Biochemist: Which surface of the target, a DSBA-like thioredoxin domain-containing protein, does this 66-residue minibinder cover?
The target sequence is MSPLKVEFFHDVVCGWCFVLAPRLKQLQDELNLDVQHRSFILQTSREAMVERFGSMPKAKETILSHWLSCSRAEDVKRINIEAMRQQDFEYPTGLLAGLACQTAKALGGNEGHERMFDRLQEAHLVQARNIGDRATVLAVAAEADFDPLAFATAFDQQAPQMLEEELAQGRRLGISSVPSLVIDGRYLVPGALSLEQLRQTFIQVRANQKQAQGATQ
The starting binder is MSELLNKLIASAFFIPLDEIDIPKNLEEYILDKIYKKAKEKLSEEDAEEIMEEAEEYIEERFFFGQ

Folding the sequences together gives this model.
């Protein structure tokens, strides 16, 4: 049976993406999934944050109240709301982290993207580090075993165009929220389903493939 | 009821791209699917009760996914 293609659209700052990612990783091994990582950026600028939330302090307050819901749904508790609440820096957009994920993809392919995404989420949601700060993002990349010089070079020179292209891909597919899964290029699953709900979803897709074997699409 | 809601959620979150346009308000679309399926299996009163739980669950997911 060939691997089932799954495109996982995510933003590093997204708490529900952090909840979903371990569930998807477990099912990847269990169900022979080919998970392809795709960047999405919820808010692209400080100005967008202010427009949506009213002010940067209000943005942080609102987002941390959402982290509480994410923490309640986590299968293993890792999110550290109070560590982030105590930080003095403005709550970051996912823009620099998205550029870092594209840099990691340029250097190490899909596995590189996944590794960078996971480490940046830990830095943001668990360690309360400022992933809106370039030096911090580059430090996390070094901790994730990317060569610092190669990473900084690609981050500045390659990543912007790569990110623009990947965001355009998401727009063409109609992706408007994260986390989102596109399965077999045919099915959209928005939101962070439970482990068992996800399992049954993938089983249903494989059943649908079997029923459609005689049809041209 | 909780077991039924879980199945309704999984069904509603499964959106075939080639059979429908992706709705701009995914929360409303998903809630409508849950309600329609609930009414197939339950009385109107029981379906409305399940929808209170479903609305709370869905509102957290879509509001918090940004």
């Amino acid at each position: 049976m060939s691997p089932l293609k799954v495109e996982f659209f995510h933003d590093v700052v997204c708490g529900w993406c952090f909840v979903l990612a371990p569930r998807l990783k477990q099912l990847q091994d269990e169900l022979n999934l080919d998970v392809q990582h795709r960047s999405f950026i919820l808010q692209t600028s400080r100005e967008a944050m202010v427009e949506r939330f009213g002010s940067m302090p209000k943005a942080k307050e609102t987002i941390l109240s959402h982290w509480l819901s994410c923490s309640r749904a986590e299968d293993v508790k890792r999110i550290n709301i109070e560590a982030m609440r105590q930080q003095d820096f403005e709550y970051p957009t996912g823009l620099l982290a998205g550029l870092a994920c594209q840099t990691a993809k340029a250097l190490g392919g899909n596995e590189g993207h996944e590794r960078m995404f996971d480490r940046l989420q830990e830095a943001h949601l668990v360690q309360a580090r400022n992933i809106g700060d370039r030096a911090t993002v580059l430090a996390v990349a070094a901790e994730a075993d990317f060569d610092p010089l190669a990473f900084a070079t690609a981050f500045d020179q390659q990543a912007p165009q790569m990110l623009e292209e990947e965001l355009a891909q998401g727009r063409r597919l109609g992706i408007s929220s994260v986390p989102s899964l596109v399965i077999d290029g045919r099915y959209l699953v928005p939101g962070a389903l439970s482990l068992e709900q996800l399992r049954q979803t993938f089983i249903q897709v494989r059943a649908n493939q079997k029923q459609a074997q005689g049809a041209t699409q | 009821m909780s077991e039924l809601l879980n199945k309704l959620i999984a069904s509603a979150f499964f959106i075939p791209l080639d059979e429908i346009d992706i709705p701009k308000n995914l929360e409303e679309y998903i809630l409508d699917k849950i309600y329609k399926k609930a009414k197939e299996k339950l009385s109107e009163e029981d379906a409305e009760e399940i929808m209170e739980e479903a609305e709370e669950y869905i509102e957290e997911r879509f509001f918090f996914g940004q």

Structural biologist: It covers the target's strand from Arg186 to Val189, the following loop around Pro190 and the helix bearing Gln197, and reaches across to Trp16 and Leu42. The structures and the effects on binding all come from computation, not experiment. Each mutant is built on, and compared with, the best design so far, the baseline.

Biochemist: Start with I9L plus R61I. Better, worse or a tie?

Structural biologist: A predicted tie, so the baseline stays. In the binder's first helix, Ile9 grazes the target's Leu193 and Gln197, while leucine finds no lasting contact. In its third helix, Ile61 rests against the target's Trp16 as arginine did, suggesting that either hydrocarbon portion can cover the ring.

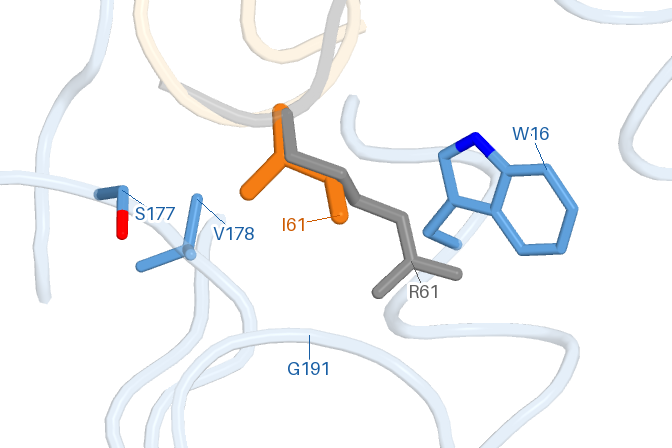
R61I near target Trp16, Ser177, Val178 and Gly191, with the old binder overlaid on the new pose, the old side chain gray, the new orange and target residues blue. Throughout, dashed lines are the polar contacts of just the one model drawn; a bond that most other predictions lack is treated as absent in the text.

Biochemist: With N6H, L17V and E60T, would the complex be more or less stable?

Structural biologist: Less stable, by prediction, and the binder cannot be placed reliably. In the baseline, its Asn6 hydrogen-bonds to the target's Gln197, Glu60 skims Trp16 and Ser69, and loop residue Leu17 lies along Arg186, Tyr187 and Leu188. Valine may be too short for that strand, but the substitutions can't be separated.

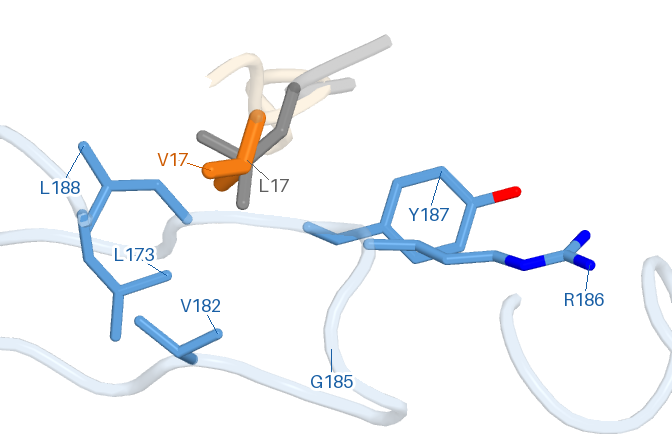
L17V near target Leu173, Val182, Arg186, Tyr187 and Leu188.

Biochemist: Do I9V and I30V strengthen the binder's hold?

Structural biologist: No, predicted binding stays roughly where it was. Binder Val9 keeps the faint contact with the target's Leu193 and Gln197, while position 30, in the second helix, loses its light touch on Pro190. Trimming such marginal contacts apparently costs little. Neither substitution is kept.

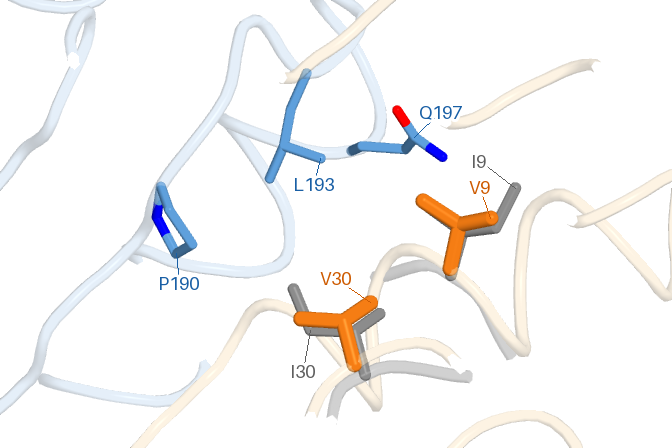
I9V and I30V near target Pro190, Leu193 and Gln197.

Biochemist: How would you tag I15L, L26N and R61H together?

Structural biologist: Worse, in the prediction, with no trustworthy arrangement of the complex. The binder's Ile15 normally pairs its backbone with the target's Leu188 and, like Leu26, leans on Pro190. Polar asparagine probably suits that greasy patch poorly, though reshaping position 15 or putting histidine by the target's Trp16 could also matter.

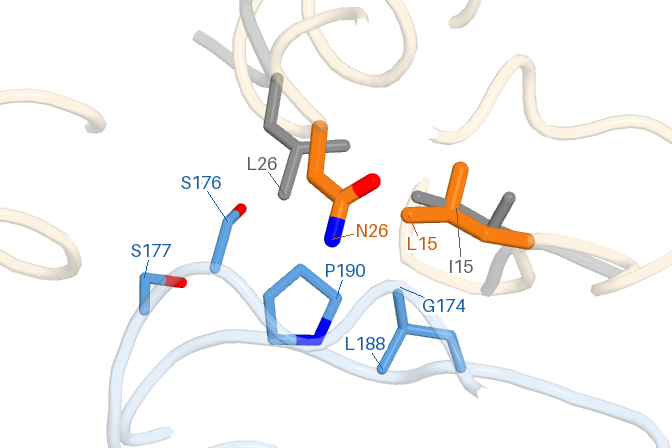
I15L and L26N near target Ser177, Leu188 and Pro190.

Biochemist: What do L17S, E60L and R61Y do to the stability of the complex?

Structural biologist: It is predicted to be far less stable, and the binder's position is uncertain. Small, polar serine would leave bare much of the target strand that binder Leu17 covers. That is only an inference, since both binder residues facing the target's Trp16 change too.

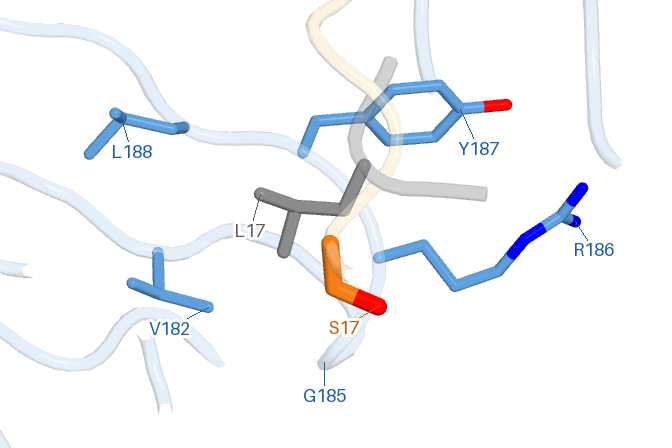
L17S near target Val182, Arg186, Tyr187 and Leu188.

Biochemist: Does pairing P16I with R61I tighten the grip?

Structural biologist: No, predicted binding gets weaker, and no dependable pose emerges. R61I was tolerated alongside I9L, so suspicion falls on P16I. The binder's Pro16 sits against the target's Tyr187, and its ring may brace the loop for backbone bonding on either side.

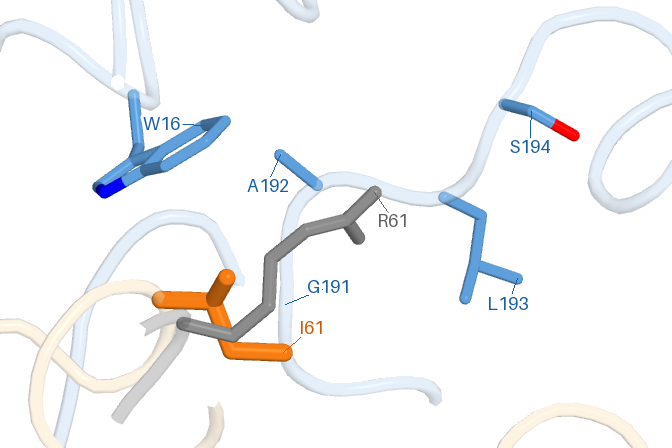
R61I near target Trp16, Gly191, Ala192, Leu193 and Ser194.

Biochemist: Which tag goes to L17Y?

Structural biologist: Better, as predicted, and it becomes the baseline. The binder's Tyr17 keeps leucine's backbone bond to the target's Arg186 and its packing along the strand. It also reaches Val182 and Leu173, hydrogen-bonding to the latter's backbone. The site seems to suit a long ring with a polar tip.

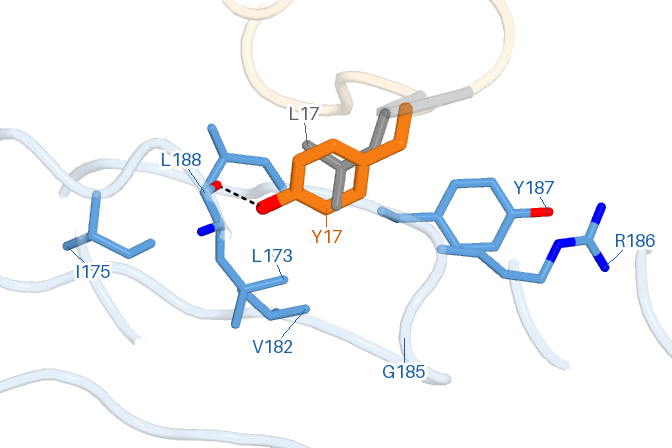
L17Y near target Leu173, Val182, Arg186, Tyr187 and Leu188.

Biochemist: Would K7A leave the complex more or less stable?

Structural biologist: About equally stable, by calculation, so it isn't adopted. Neither lysine nor alanine at this spot on the binder's first helix has a persistent target contact. The binder's tail rearranges, to no net effect.

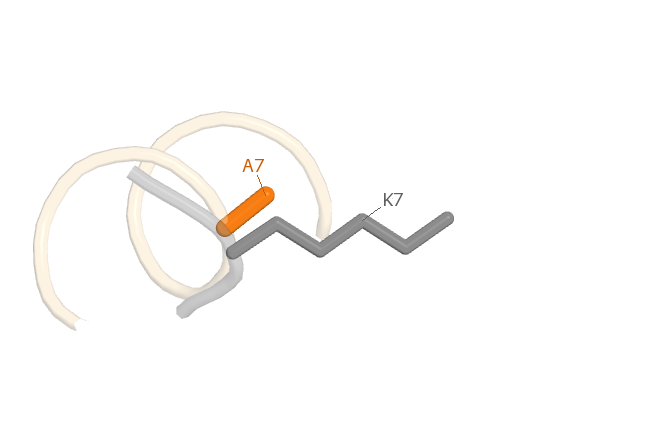
K7A, with no target residue close enough to draw.

Biochemist: Do P16Y and Q66A strengthen binding?

Structural biologist: No, it is expected to weaken. Binder Tyr16 touches the target's Arg186 as well as Tyr187, but lacks proline's rigidity. At the binder's tip, Gln66's backbone hydrogen bond to the target's Arg52 gives way to alanine resting on Leu42. Either could be responsible, though both mutants replacing Pro16 have lost ground.

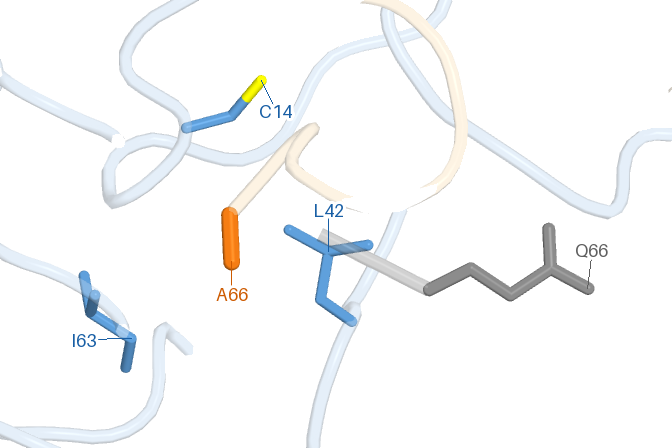
Q66A near target Cys14, Leu42 and Ile63, with the old binder overlaid on the new pose.

Biochemist: Better, worse or a tie for Y57N?

Structural biologist: Predicted worse. From the binder's third helix, Tyr57 brushes the target's Ala192, Leu193 and Gln197; asparagine brushes only Gln197. The binder's Phe14 also slips off the target's Thr201. Such light contacts hardly explain the drop, so the ring may help support the binder's own helices.

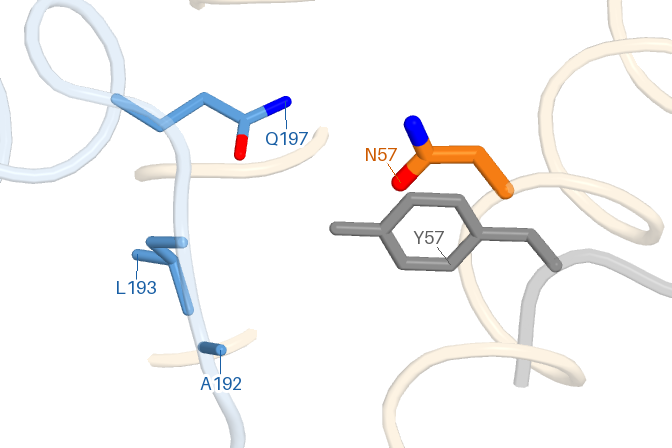
Y57N near target Ala192, Leu193 and Gln197.

Biochemist: If I9F, E60L and Q66N went in, how stable would the complex be?

Structural biologist: Less stable, the modelling says. Binder Leu60 retains the backbone bond to the target's Trp16, but Asn66 loses the one to Arg52, and Phe9 only skims Gln197. The binder's Asn6 and Ala10 release the target's Gln197, and Phe13 leaves Pro190. Bulky Phe9 may displace the first helix, though it isn't tested alone.

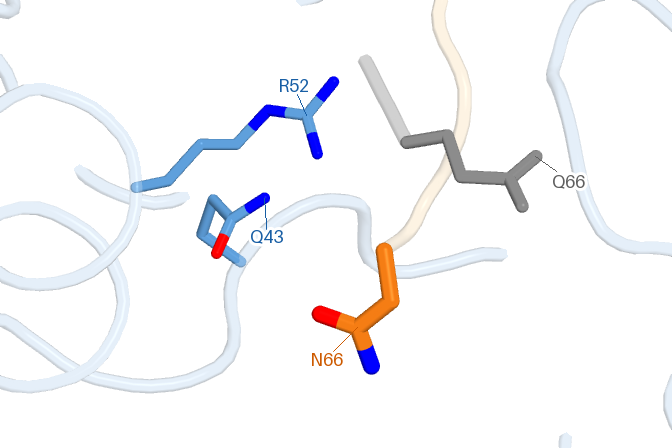
Q66N near target Gln43 and Arg52, with the old binder overlaid on the new pose.

Biochemist: Does F14N make the binder hold on more firmly?

Structural biologist: No, computed binding gets weaker. The binder's Phe14, just past the first helix, fits between the target's Tyr187 and the helix carrying Thr201, Gln204 and Val205. Asparagine keeps only Tyr187, and is probably too small and polar to bridge strand and helix.

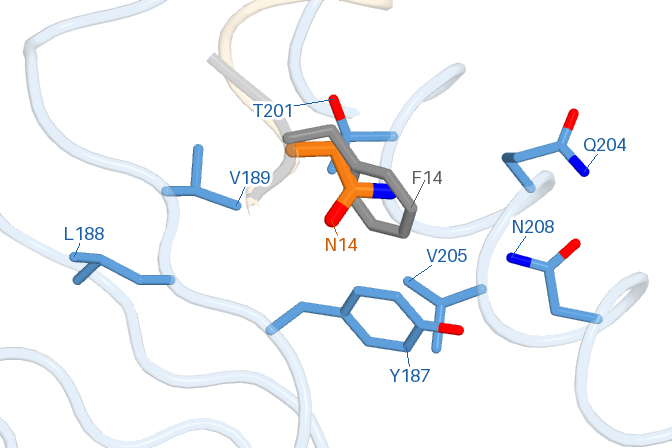
F14N near target Tyr187, Thr201, Gln204 and Val205.

Biochemist: And your tag for N6D, Y57F and G65N?

Structural biologist: A computed tie, leaving the baseline unchanged. Binder Asp6 loses the hydrogen bond to the target's Gln197, Phe57 just grazes that residue, and Asn65 gains a bond to the backbone of Val178. Effects may cancel, but set beside Y57N, this hints that the ring at 57 matters more than its hydroxyl.

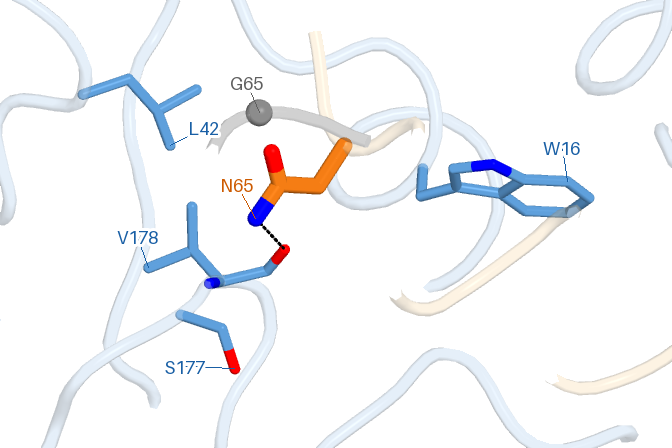
G65N near target Trp16, Leu42, Ser177 and Val178.

Biochemist: More or less stable with F14L, F64N and G65S?

Structural biologist: More stable, by prediction, and all three enter the baseline. Binder Leu14 gives up the target's Thr201 but still spans Tyr187, Gln204 and Val205, as asparagine could not. In the tail, Asn64 only brushes the target's His66, where phenylalanine packed, while Ser65 extends glycine's slight contact with Leu42 to Cys14, Trp16 and their neighbours. The binder's Ile9 also settles on the target's Gln197. These contacts don't single out a cause.

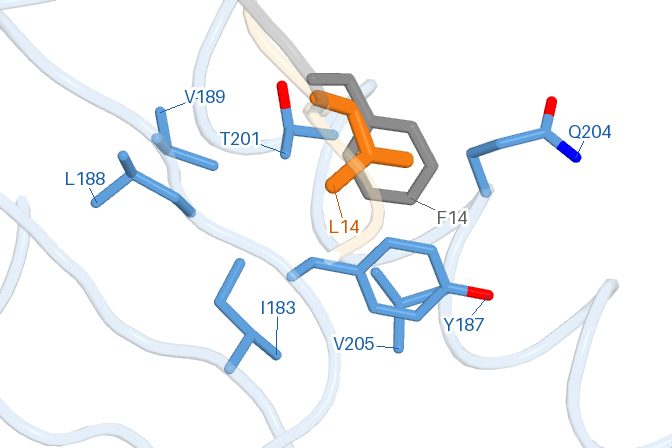
F14L near target Tyr187, Thr201, Gln204 and Val205.

Biochemist: Do N6D and F62I strengthen the interaction?

Structural biologist: No, modelled binding is about the same, and neither is retained. Binder Asp6 hydrogen-bonds to the target's Gln197 as asparagine does, and adds some packing. At the end of the third helix, Phe62's contact with the target's Pro190 becomes an isoleucine contact with Gly191, apparently an even trade overall.

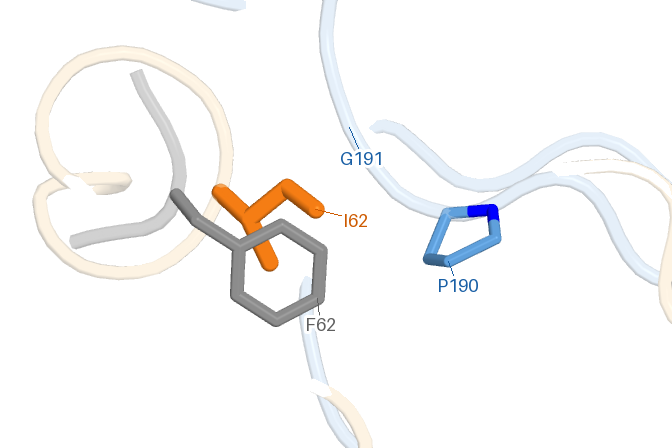
F62I near target Pro190 and Gly191.

Biochemist: Where do F13Y and E56V land: better, worse or tied?

Structural biologist: Better, according to the prediction, and both join the baseline. Binder Tyr13 keeps phenylalanine's contacts with the target's Pro190 and Leu193 and adds Val189 and Gly191. The binder's Ile30 also closes on Pro190, although its Gln66 sheds contacts. Position 56 has no regular target contact before or after, so fuller coverage of the loop is the likelier cause, though valine could act indirectly.

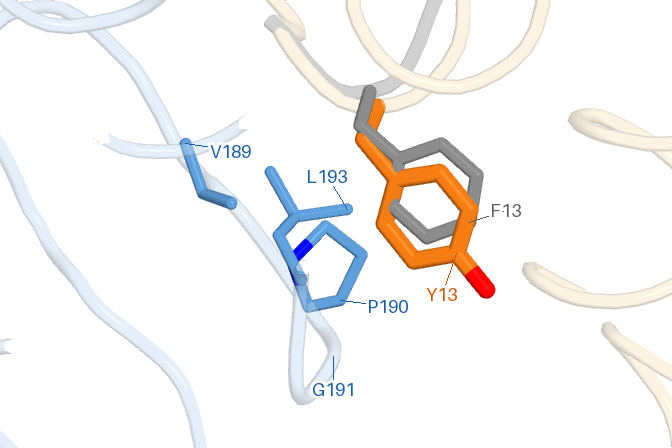
F13Y near target Val189, Pro190, Gly191 and Leu193.

Biochemist: Would the complex be more or less stable with N6D, K7A and F62I?

Structural biologist: Far less stable, in the prediction. Binder Asp6 still bonds to the target's Gln197, and Ala7 stays clear of the target. Ile62 keeps Pro190 but swaps Ser177 for Gly191, and the binder's Ile30 leaves Pro190. Those shifts don't fully explain so large a loss. All three substitutions appeared in ties on earlier baselines, so tolerance seems to depend on context.

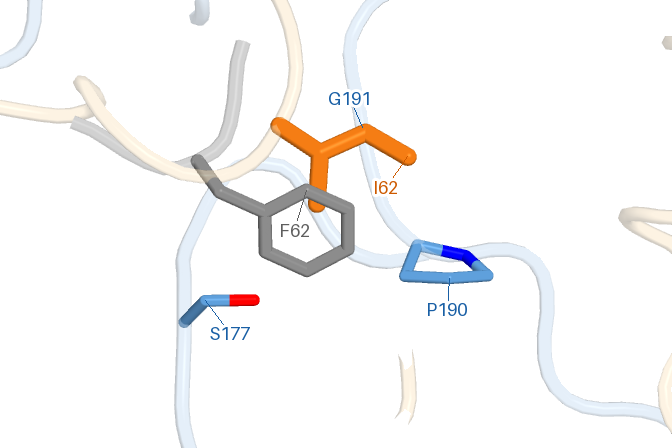
F62I near target Ser177, Pro190 and Gly191.

Biochemist: Which design is best overall?

Structural biologist: The one carrying F13Y, F14L, L17Y, E56V, F64N and G65S. It is predicted to bind far better than the start, with a confidently modelled interface.
Its sequence is MSELLNKLIASAYLIPYDEIDIPKNLEEYILDKIYKKAKEKLSEEDAEEIMEEAEVYIEERFFNSQ

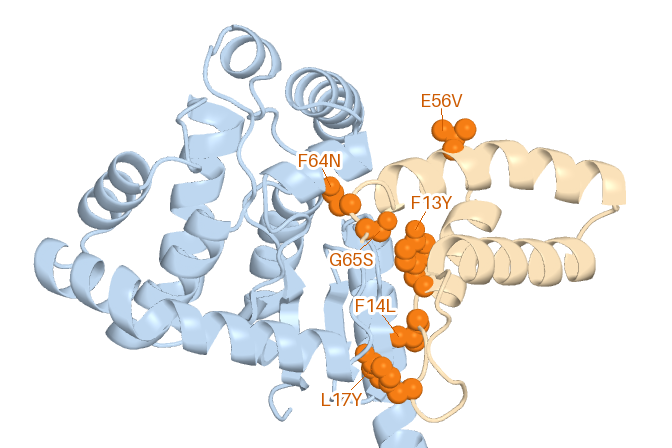
The whole final complex, with the target pale blue, the binder pale orange and side chains that differ from the start as orange spheres.

Biochemist: So what does this target want from a binder?

Structural biologist: The predictions favor a loop laid along the target's strand, with binder positions 15 and 17 bonding backbone to backbone with Leu188 and Arg186, and proline between them. Tyrosine at 17, reaching the target's Leu173, is the clearest gain. Position 14 suits a sizeable hydrophobe, leucine or phenylalanine, between the target's Tyr187 and Val205.

They also favor surrounding the target's Pro190 with rings and aliphatic side chains: the binder's Tyr13, Ile15, Leu26, Ile30 and Phe62. The binder's Asn6 and Tyr57 hydrogen-bond to the target's Gln197 in the best design, and Arg61 covers Trp16. Small polar residues are accepted at binder positions 64 and 65, though the tail's contacts vary between models.

Asparagine at binder position 14 or 57 is disfavored even alone. On the weaker evidence of combined substitutions, avoid shrinking position 17, replacing Pro16, making 26 polar or enlarging 9, and don't assume that substitutions tolerated separately will be tolerated together.